# Mutations in a minibinder against an Acinetobacter DUF3887 protein

The target is a DUF3887 domain-containing protein from Acinetobacter, possibly a single domain of it: MKMKLVALSAVMFLASCDQIGKQALNSVPDPSPEQEQVAQEVFNHLRHAEFDALTENFTPELQAKVSEKNNKKLKKLAKSLPQVDYKTKKIVSKHFTEAEGKPSEYKVSYEYAYPDNLVQYDVSFDKPAGSAKIHDINIQIFGK

The starting design is an 83-residue minibinder: MSEELEEMLRELQRLFDQENYERMYAVLAEYLDRDEEATMSFLAEEYKTGDERVKELIRYLFRYYRKRKSENGDGFLPASVPQ

Co-folded model of the target and the binder:
């Protein structure tokens, strides 16, 4: 048991190469039901420009950052999103970064496929099965 | 230029139909290396106008593109994909 952990640490040391990054992504757990629900609620609120409701699920740090600019970034994102219903939604990437003495980051990437567009919605939490407070979001639209 | 990208799409469709995903991604990577913006803008337009088979192909290509950007550093783009 301890030998497996030591081997993982040695692989992480060698993983200044691409190899360990890929393994970490493949073994990353899915978001918890609560994290999944919050991610979906935030995306829906964003699509409907309901900024007060959506920011309730942000960490205080993210809330302060977006409200400094009167939600300018969120307003731009909302205007960019497709106004029709999506056809499919799926997780296409999961990434968990742990570093000694540094904040962890758990990023989940959803692909929303629309008739004319693809949207990748990235949501960052602190860790798998951790808090459902969102630390950051990013949206990338393909086909606009 | 547009003829080149249409030839790329035909090759990608052929490889996709053969389920030769490794070669398909390698071909896309070559075009991304030459002109990422032009390649992605072309695929974005083809996604909008293409049939369901073309849309399915482009979903695979976009997932690869995003994974490649992530592996090569923080490659997330602003609210829209480069044209």
């Amino acid at each position: 048991m301890k030998m497996k952990l030591v081997a993982l640490s040695a692989v992480m040391f060698l993983a200044s190469c691409d190899q360990i990054g890929k393994q970490a992504l493949n073994s990353v757990p899915d978001p918890s039901p609560e994290q999944e629900q919050v991610a979906q609620e935030v995306f829906n609120h964003l699509r409907h420009a309901e900024f007060d409701a959506l920011t309730e699920n942000f960490t205080p740090e993210l809330q302060a950052k977006v409200s400094e600019k009167n939600n300018k970034k969120l307003k731009k994102l909302a205007k960019s999103l497709p106004q029709v219903d999506y056809k499919t939604k799926k997780i296409v990437s999961k990434h968990f970064t742990e570093a000694e003495g540094k904040p962890s980051e758990y990023k989940v990437s959803y692909e929303y496929a629309y008739p004319d567009n693809l949207v990748q919605y990235d949501v960052s939490f602190d860790k798998p099965a951790g808090s459902a407070k969102i630390h950051d979001i990013n949206i990338q639209i393909f086909g606009k | 230029m547009s003829e080149e990208l249409e030839e790329m799409l035909r090759e990608l469709q052929r490889l996709f139909d053969q389920e030769n995903y490794e070669r398909m991604y390698a071909v896309l990577a070559e075009y991304l290396d030459r002109d990422e913006e032009a390649t992605m803008s072309f695929l974005a337009e083809e996604y909008k106008t293409g049939d369901e088979r073309v849309k399915e192909l482009i979903r695979y290509l976009f997932r690869y593109y995003r994974k490649r950007k992530s592996e090569n550093g923080d490659g997330f783009l602003p609210a829209s994909v480069p044209q």

The target site includes strand residues (K90, V92, E111, A113, L118, Q120 and I137 to F142), loop residues (Y114 to N117, G143 and K144) and a largely helical region from K65 to S80. Below, target residues are labelled as such, and all others belong to the binder.

All structures and outcomes here come from a computational model and have not been verified by experiment. Each candidate is built on the best design so far, called the baseline. The first baseline is the starting design, which the model cannot place reliably on the target.

## E71H, F76M and V81A

The E71H, F76M and V81A candidate, compared with the baseline, is predicted to roughly preserve affinity. It removes a charge from helix 4, an aromatic ring from the following loop and some bulk from the C-terminal strand. Its placement remains uncertain, and the baseline stands.

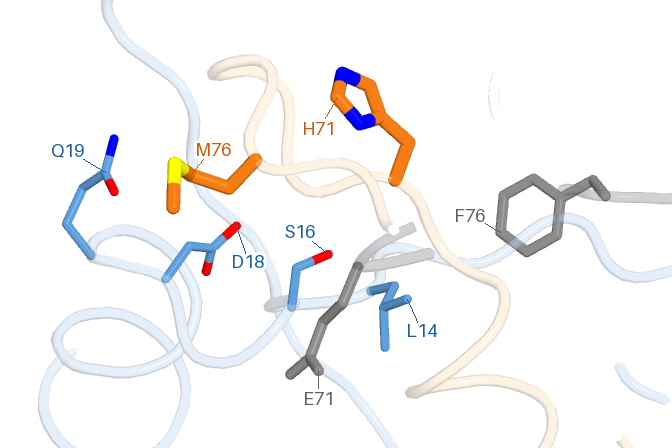
F76M and E71H with target L14, S16, D18 and Q19; in all close-ups, old side chains are gray, new ones orange and target residues blue. These views use one predicted model apiece and draw its polar contacts as dashes; a bond that most other predictions lack is treated as absent in the text.

## K48H and V81W

Swapped into the baseline, K48H and V81W are predicted to impair binding. Histidine replaces a flexible, charged side chain in helix 3, and tryptophan enlarges the strand. Neither design docks reliably, so contacts cannot explain the decline.

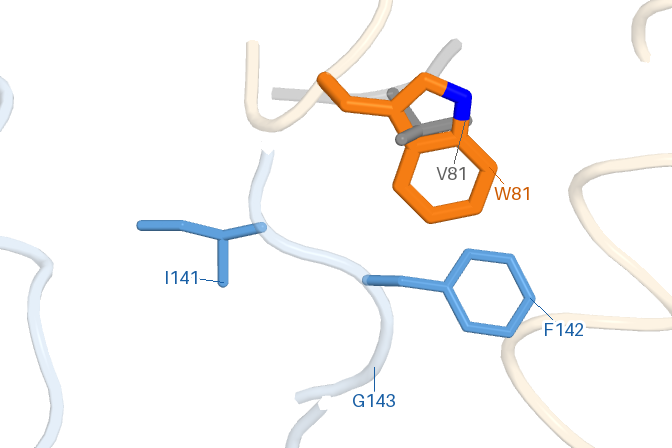
V81W with target I141, F142 and G143.

## A44S, K48E, R66I and F76Y

The A44S, K48E, R66I and F76Y candidate is scored against the baseline, and its predicted binding is worse. It adds hydroxyls at 44 and 76, reverses the charge at 48 and makes 66 hydrophobic. No defined interface emerges to show which mutation is responsible.

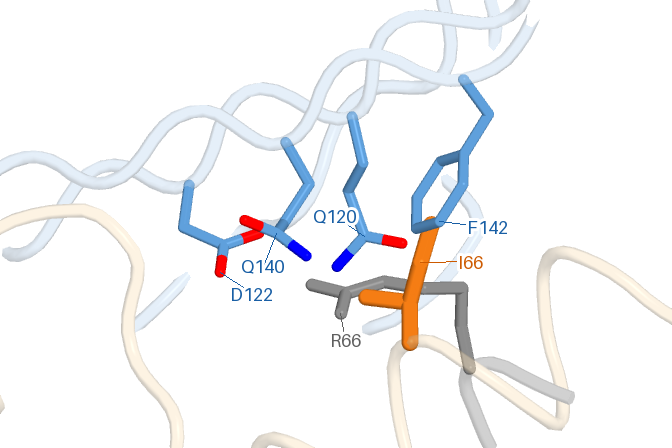
R66I with target Q120, D122, Q140 and F142.

## L43Y, Y47H, R59L and E71S

If you make L43Y, Y47H, R59L and E71S, predicted binding goes down. Helix 3 gains one ring and has another shrunk, while helix 4 loses two charged residues. The complex is still unresolved, leaving the cause unknown.

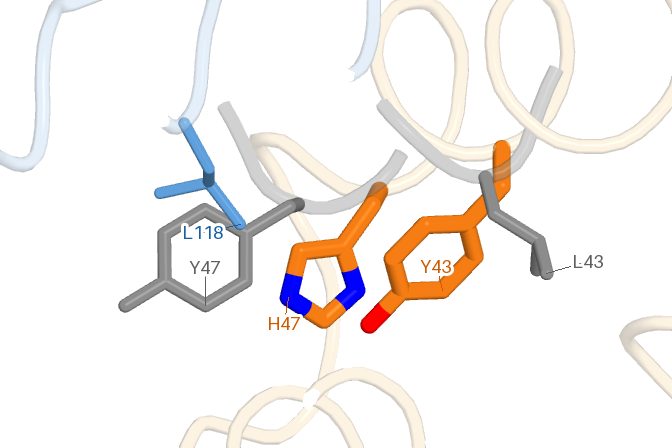
Y47H and L43Y with target L118.

## L43F, K48L and A79N

Relative to the baseline, L43F, K48L and A79N are predicted to reduce affinity. A more hydrophobic helix 3 and a more polar strand yield no dependable placement. The starting design remains the baseline.

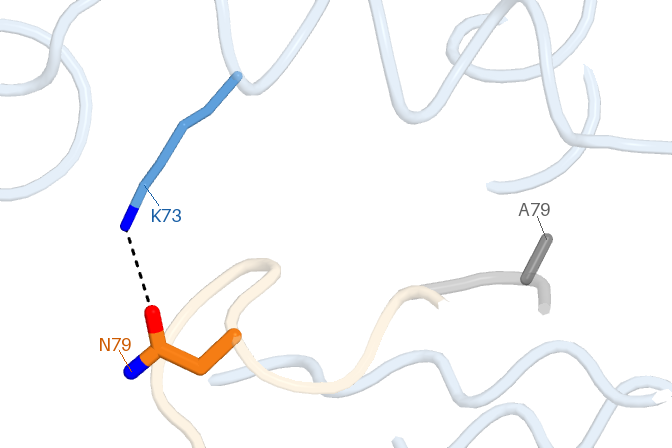
A79N with target K73.

## R66L and P78L

Introduced into the baseline, R66L and P78L are predicted to boost binding greatly. A defined complex appears, with L66 in helix 4 resting against target Q120 and Q140, and L78 in the loop against target I137.

Leucine plausibly suits the nonpolar stems of these glutamines, and replacing proline frees the backbone just before the strand. Isoleucine at 66 produced no such gain in different company, so hydrophobicity there is not enough by itself. Both mutations are carried forward.

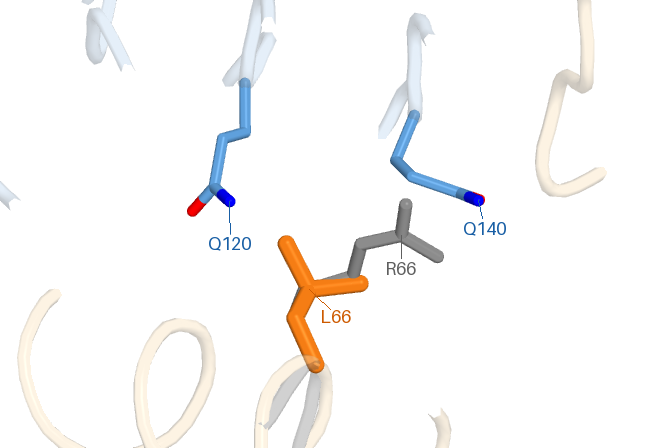
R66L with target Q120 and Q140.

## M40V, K48M, R63Y and F76L

Assessed against the baseline, the M40V, K48M, R63Y and F76L candidate has far worse predicted binding. The defined complex disappears. In the baseline, M40 meets target F142, K48 lies against target D116 and F76 grazes target N138. R63 contacts target V92 and forms a salt bridge with target E111, despite the like charge of target K90 nearby. Tyrosine cannot supply that bridge, although any of the mutations may contribute.

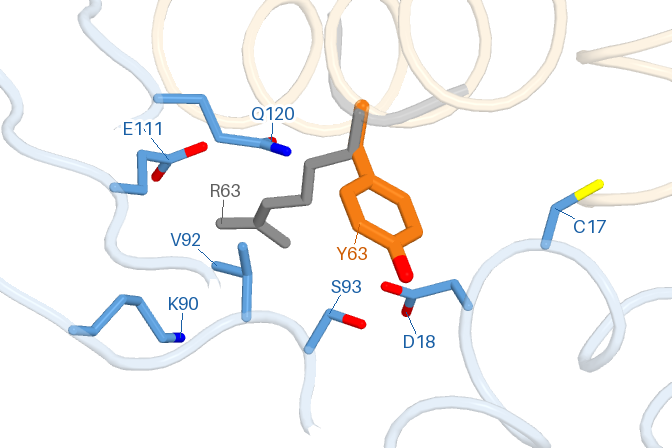
R63Y with target C17, D18, K90, V92, S93, E111 and Q120.

## F62L and L66R

With F62L and L66R in place, predicted binding falls steeply. The model can no longer place the binder. F62 in helix 4 normally covers target L118 and F142, which leucine would do with less surface. Arginine at 66 returns a long, charged side chain to the spot beside target Q120 and Q140. The result suggests that this face needs its nonpolar packing, but does not separate the two positions.

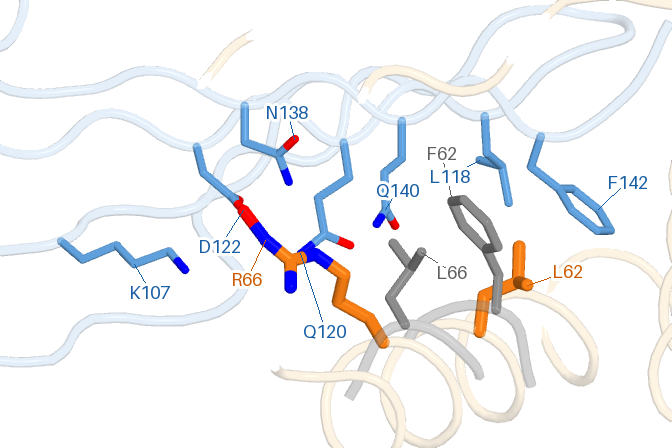
L66R and F62L with target L118, Q120, Q140 and F142.

## L78G and S80E

Compared with the baseline, L78G and S80E are predicted to leave affinity about the same. Position 78 trades packing with target I137 for a backbone hydrogen bond to target N138. E80 only brushes target Q140, where serine brushed target I139 to I141. As the binder shifts, F76 settles against target L62, K65 and V66, which may compensate. The L78 side chain thus appears dispensable here, and the baseline is unchanged.

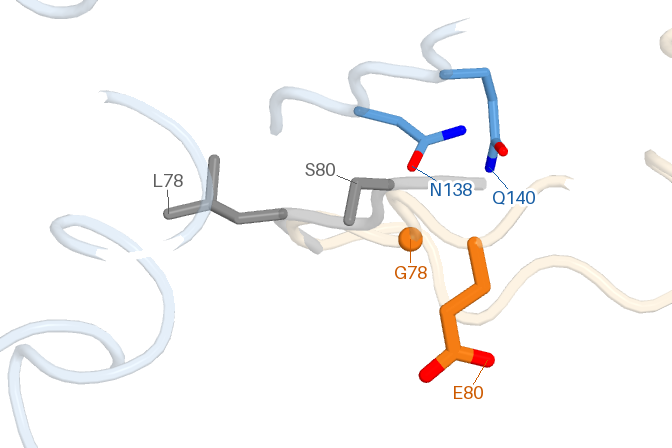
L78G and S80E with target N138 and Q140.

## K48Y and S80T

Placed in the baseline, K48Y and S80T are predicted to weaken binding. Y48 keeps contact with target D116 and reaches target K144. T80 turns a glancing contact into packing and hydrogen bonding with target Q140, and pairs with the backbone of target I141. However, the binder moves and K55 loses its hydrogen bond to the backbone of target P115. Removing a positive charge beside target D116 may outweigh the gains, but the contacts do not settle this.

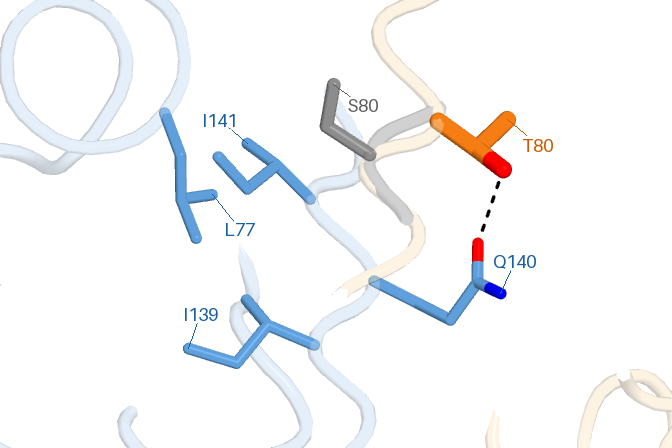
S80T with target L77, I139, Q140 and I141.

## Y47W, R59A and Y64Q

The Y47W, R59A and Y64Q candidate is weighed against the baseline, and its predicted binding is better. W47 in helix 3 retains tyrosine's packing with target D116, N117, L118 and F142 and its hydrogen bond to the backbone of target Y114. It also reaches target A113 and bonds to the backbone of target P115. The larger ring plausibly fills this loop more fully.

In helix 4, A59 only skims target E111 and L118, where arginine leaned on target L118, and Q64 gives up contact with target C17. The binder resettles, bringing F62 to target Q140 and F76 to target V66 and I137, while K55 loses its bond to target P115. Tryptophan is a likely contributor but is not isolated. All three mutations enter the baseline.

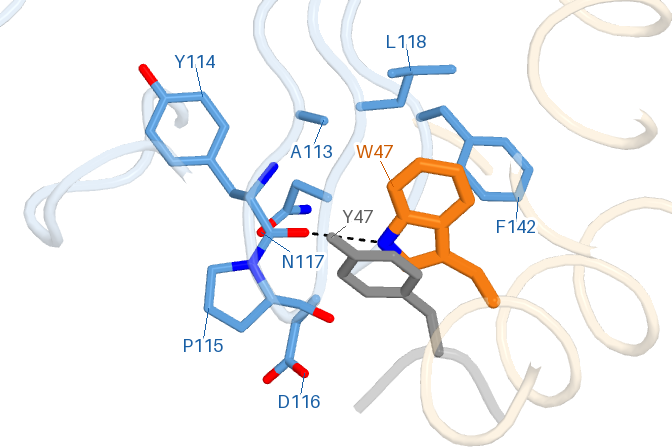
Y47W with target A113 to L118 and F142.

## F76R, A79V and S80R

If you make F76R, A79V and S80R, predicted binding stays about level. R76 abandons target L62, V66 and I137 and just grazes target D136. V79 touches target L77 but lacks alanine's backbone bonds to target Q140 and I141, and position 80 remains marginal. A new salt bridge between R63 and target D18 in the shifted complex may offset the losses. The baseline is retained.

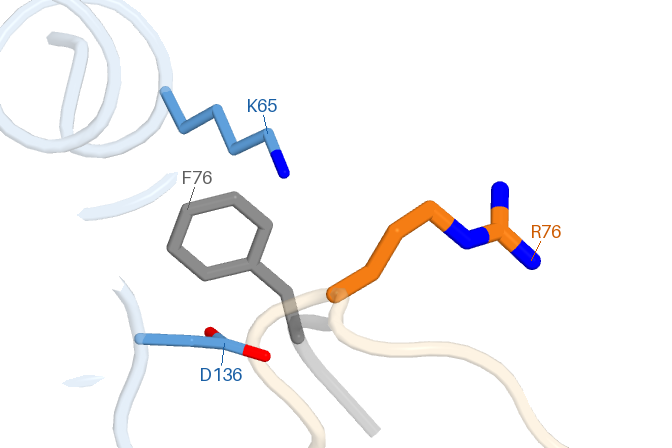
F76R with target K65 and D136.

## M40V and R63V

M40V and R63V, compared with the baseline, are predicted to reduce affinity sharply. No reliable complex remains. Valine may be too short to reach target F142 from 40, cannot form the salt bridge to target E111 from 63, and favors helices less than either original residue. Both positions also changed in an earlier candidate that lost its placement, so at least one probably matters.

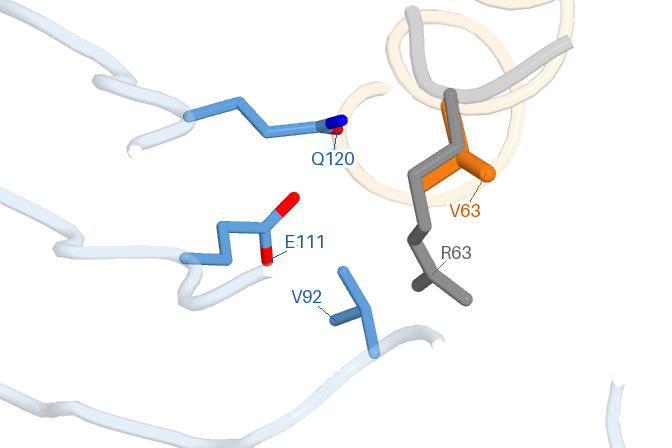
R63V with target V92, E111 and Q120.

## L12M and L43D

Swapped into the baseline, L12M and L43D are predicted to impair binding severely. The docking becomes uncertain. L12 in helix 1 has no lasting target contact, whereas L43 in helix 3 sits against target F142. The likelier cause is the cost of burying aspartate against a nonpolar ring.

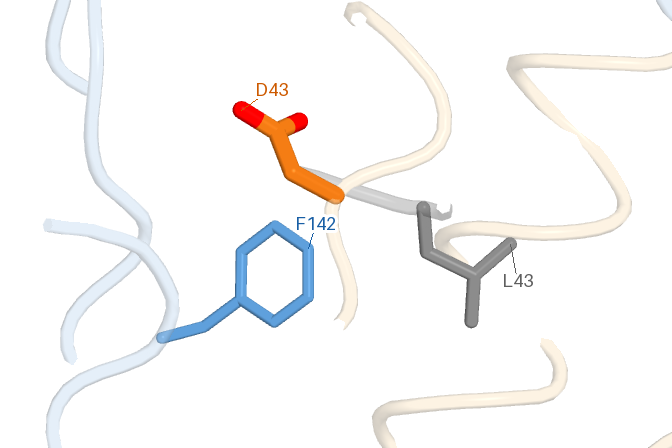
L43D with target F142.

## S80G and P82I

Scored against the baseline, the S80G and P82I candidate has better predicted binding. Serine only grazed target S80 and I141, but G80 pairs with the backbone of target I139 and I141 and hydrogen-bonds to target Q140. Proline made no steady contact, whereas I82 pairs with the backbone of target I141 and G143 and lies against target F142.

Proline has no backbone NH, so replacing it probably lets the binder's strand pair further along the target's. In the adjusted complex, V81 meets target I141 and W47 bonds to the backbone of target N117, while F76 loosens from target I137. Both mutations are kept.

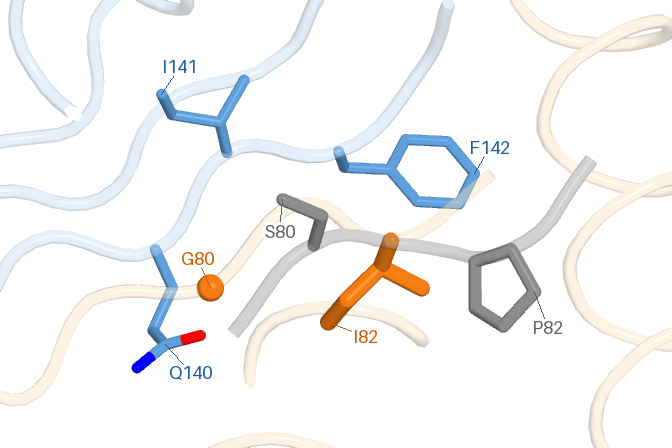
S80G and P82I with target Q140, I141 and F142.

## E45R, K48H and G80L

Make E45R, K48H and G80L, and predicted binding goes down. The charge reversal in helix 3 removes the salt bridge between E45 and target K144, a plausible cause. H48 hydrogen-bonds to target D116 and touches target K144, but largely lacks lysine's charge. Although the binder shifts, L80 preserves the strand pairing and replaces a hydrogen bond to target Q140 with packing, so pairing does not require glycine.

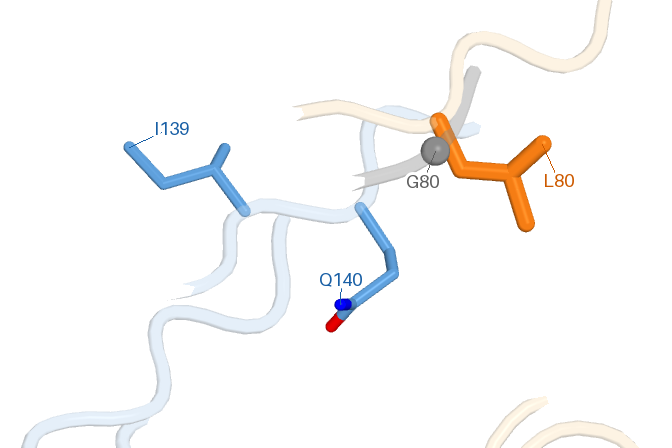
G80L with target I139 and Q140.

## A59L, L77S, V81A and Q83D

Relative to the baseline, A59L, L77S, V81A and Q83D are predicted to lower affinity greatly. The binder loses its defined position. L59 adds bulk near target E111 and L118, and S77 replaces a leucine that skimmed target D136 to N138. A81 offers less surface to target I141, and D83 shortens and charges the residue beside target K144. Reduced nonpolar packing may contribute, but the cause is unresolved.

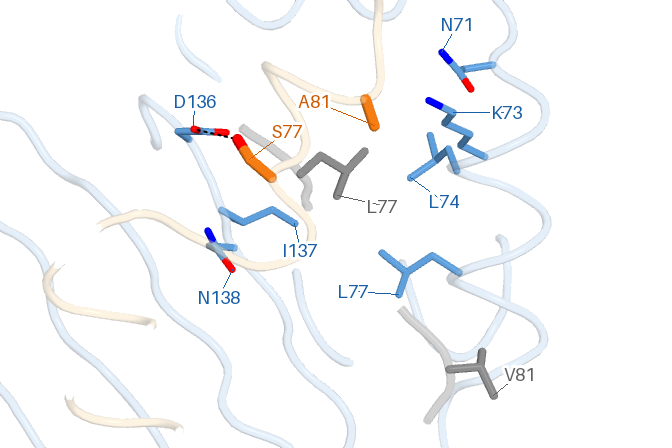
L77S and V81A with target L74, L77, I137 and N138.

## L43I, A44F and F76W

Added to the baseline, L43I, A44F and F76W are predicted to impair binding markedly. I43 still meets target F142, and F44 extends beyond it to target D116, N117 and G143. W76 exchanges a light touch on target I137 for packing with target K65, V66 and L74.

However, the binder shifts, W47 loses its bonds to the backbone of target Y114 and N117, and K48 leaves target D116. The ring at 44 may crowd the loop that W47 occupies, costing more than the new contacts provide.

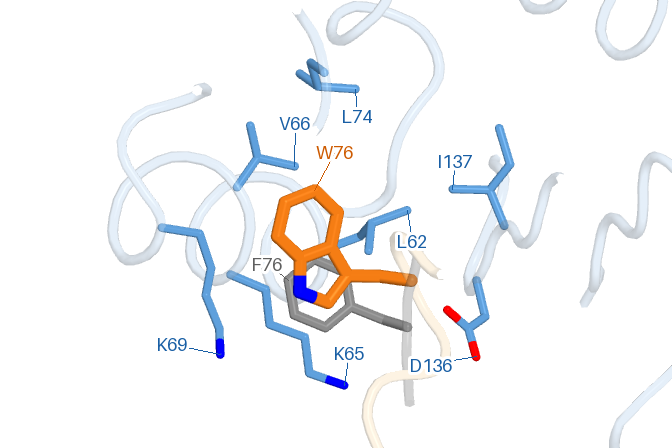
F76W with target L62, K65, V66, L74 and I137.

## N72Q, F76E, L77F and V81I

The N72Q, F76E, L77F and V81I candidate is judged against the baseline, and its predicted binding is better. Position 72 in helix 4 makes no lasting target contact before or after. The loop rearranges, and position 76 swaps a faint contact with target I137 for a backbone hydrogen bond to target N138. F77 leaves target D136 to N138, lies against target K65 and bonds through its backbone to target K73, which L78 now also touches.

I81 keeps target I141 and adds target K76 and S80. The larger nonpolar side chains plausibly engage the target's helical region, including its lysine stems, though no mutation is isolated. All four are carried forward.

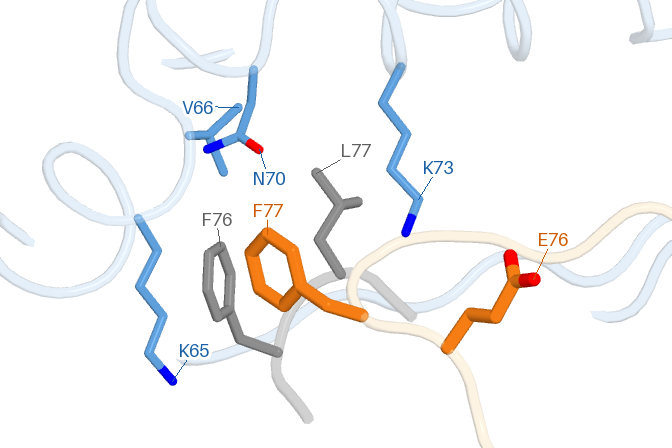
L77F and F76E with target K65, V66, N70 and K73.

## The resulting design

This candidate is the best overall, with far better predicted binding than the start and a confidently modelled interface. It carries Y47W, R59A, Y64Q, R66L, N72Q, F76E, L77F, P78L, S80G, V81I and P82I.

Its sequence is: MSEELEEMLRELQRLFDQENYERMYAVLAEYLDRDEEATMSFLAEEWKTGDERVKELIAYLFRQYLKRKSEQGDGEFLAGIIQ

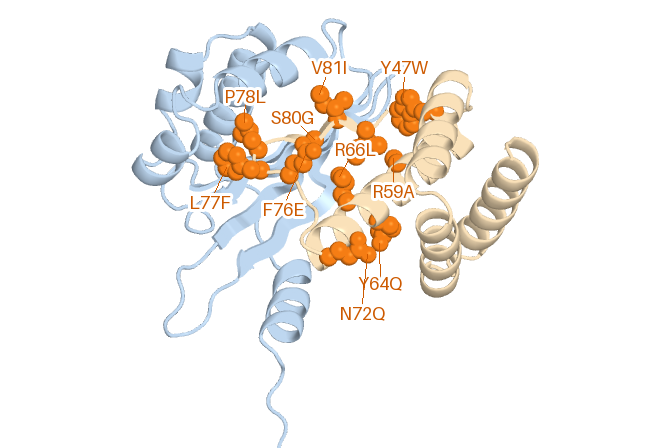
The final complex, with the target pale blue, the binder pale orange and side chains that differ from the start as orange spheres.

## What this target wants from a binder

The predictions favor a nonpolar face around target F142, supplied by M40, L43, A44, I58, F62 and I82, with F62 and L66 extending it over target L118, Q120 and Q140. They favor a large aromatic hydrogen-bond donor at 47 for the target's A113 to L118 segment. Positive residues at 48 and 63 appear to suit target D116 and E111, and a negative one at 45 may help near target K144.

At the C terminus, the models favor a proline-free stretch from 78 to 82 that pairs with the backbone of target I139, I141 and G143. Nonpolar side chains at 77, 78 and 81 reach the neighboring helical region, while 76 and 80 accept varied chemistry.

The predictions argue against charge at 43 or 66, a bulky ring at 44, shortening 40 or 62, and removing the charge at 63. Because the mutations occur in groups, each of these is an inference. Added contacts alone are a poor guide, particularly when they displace W47.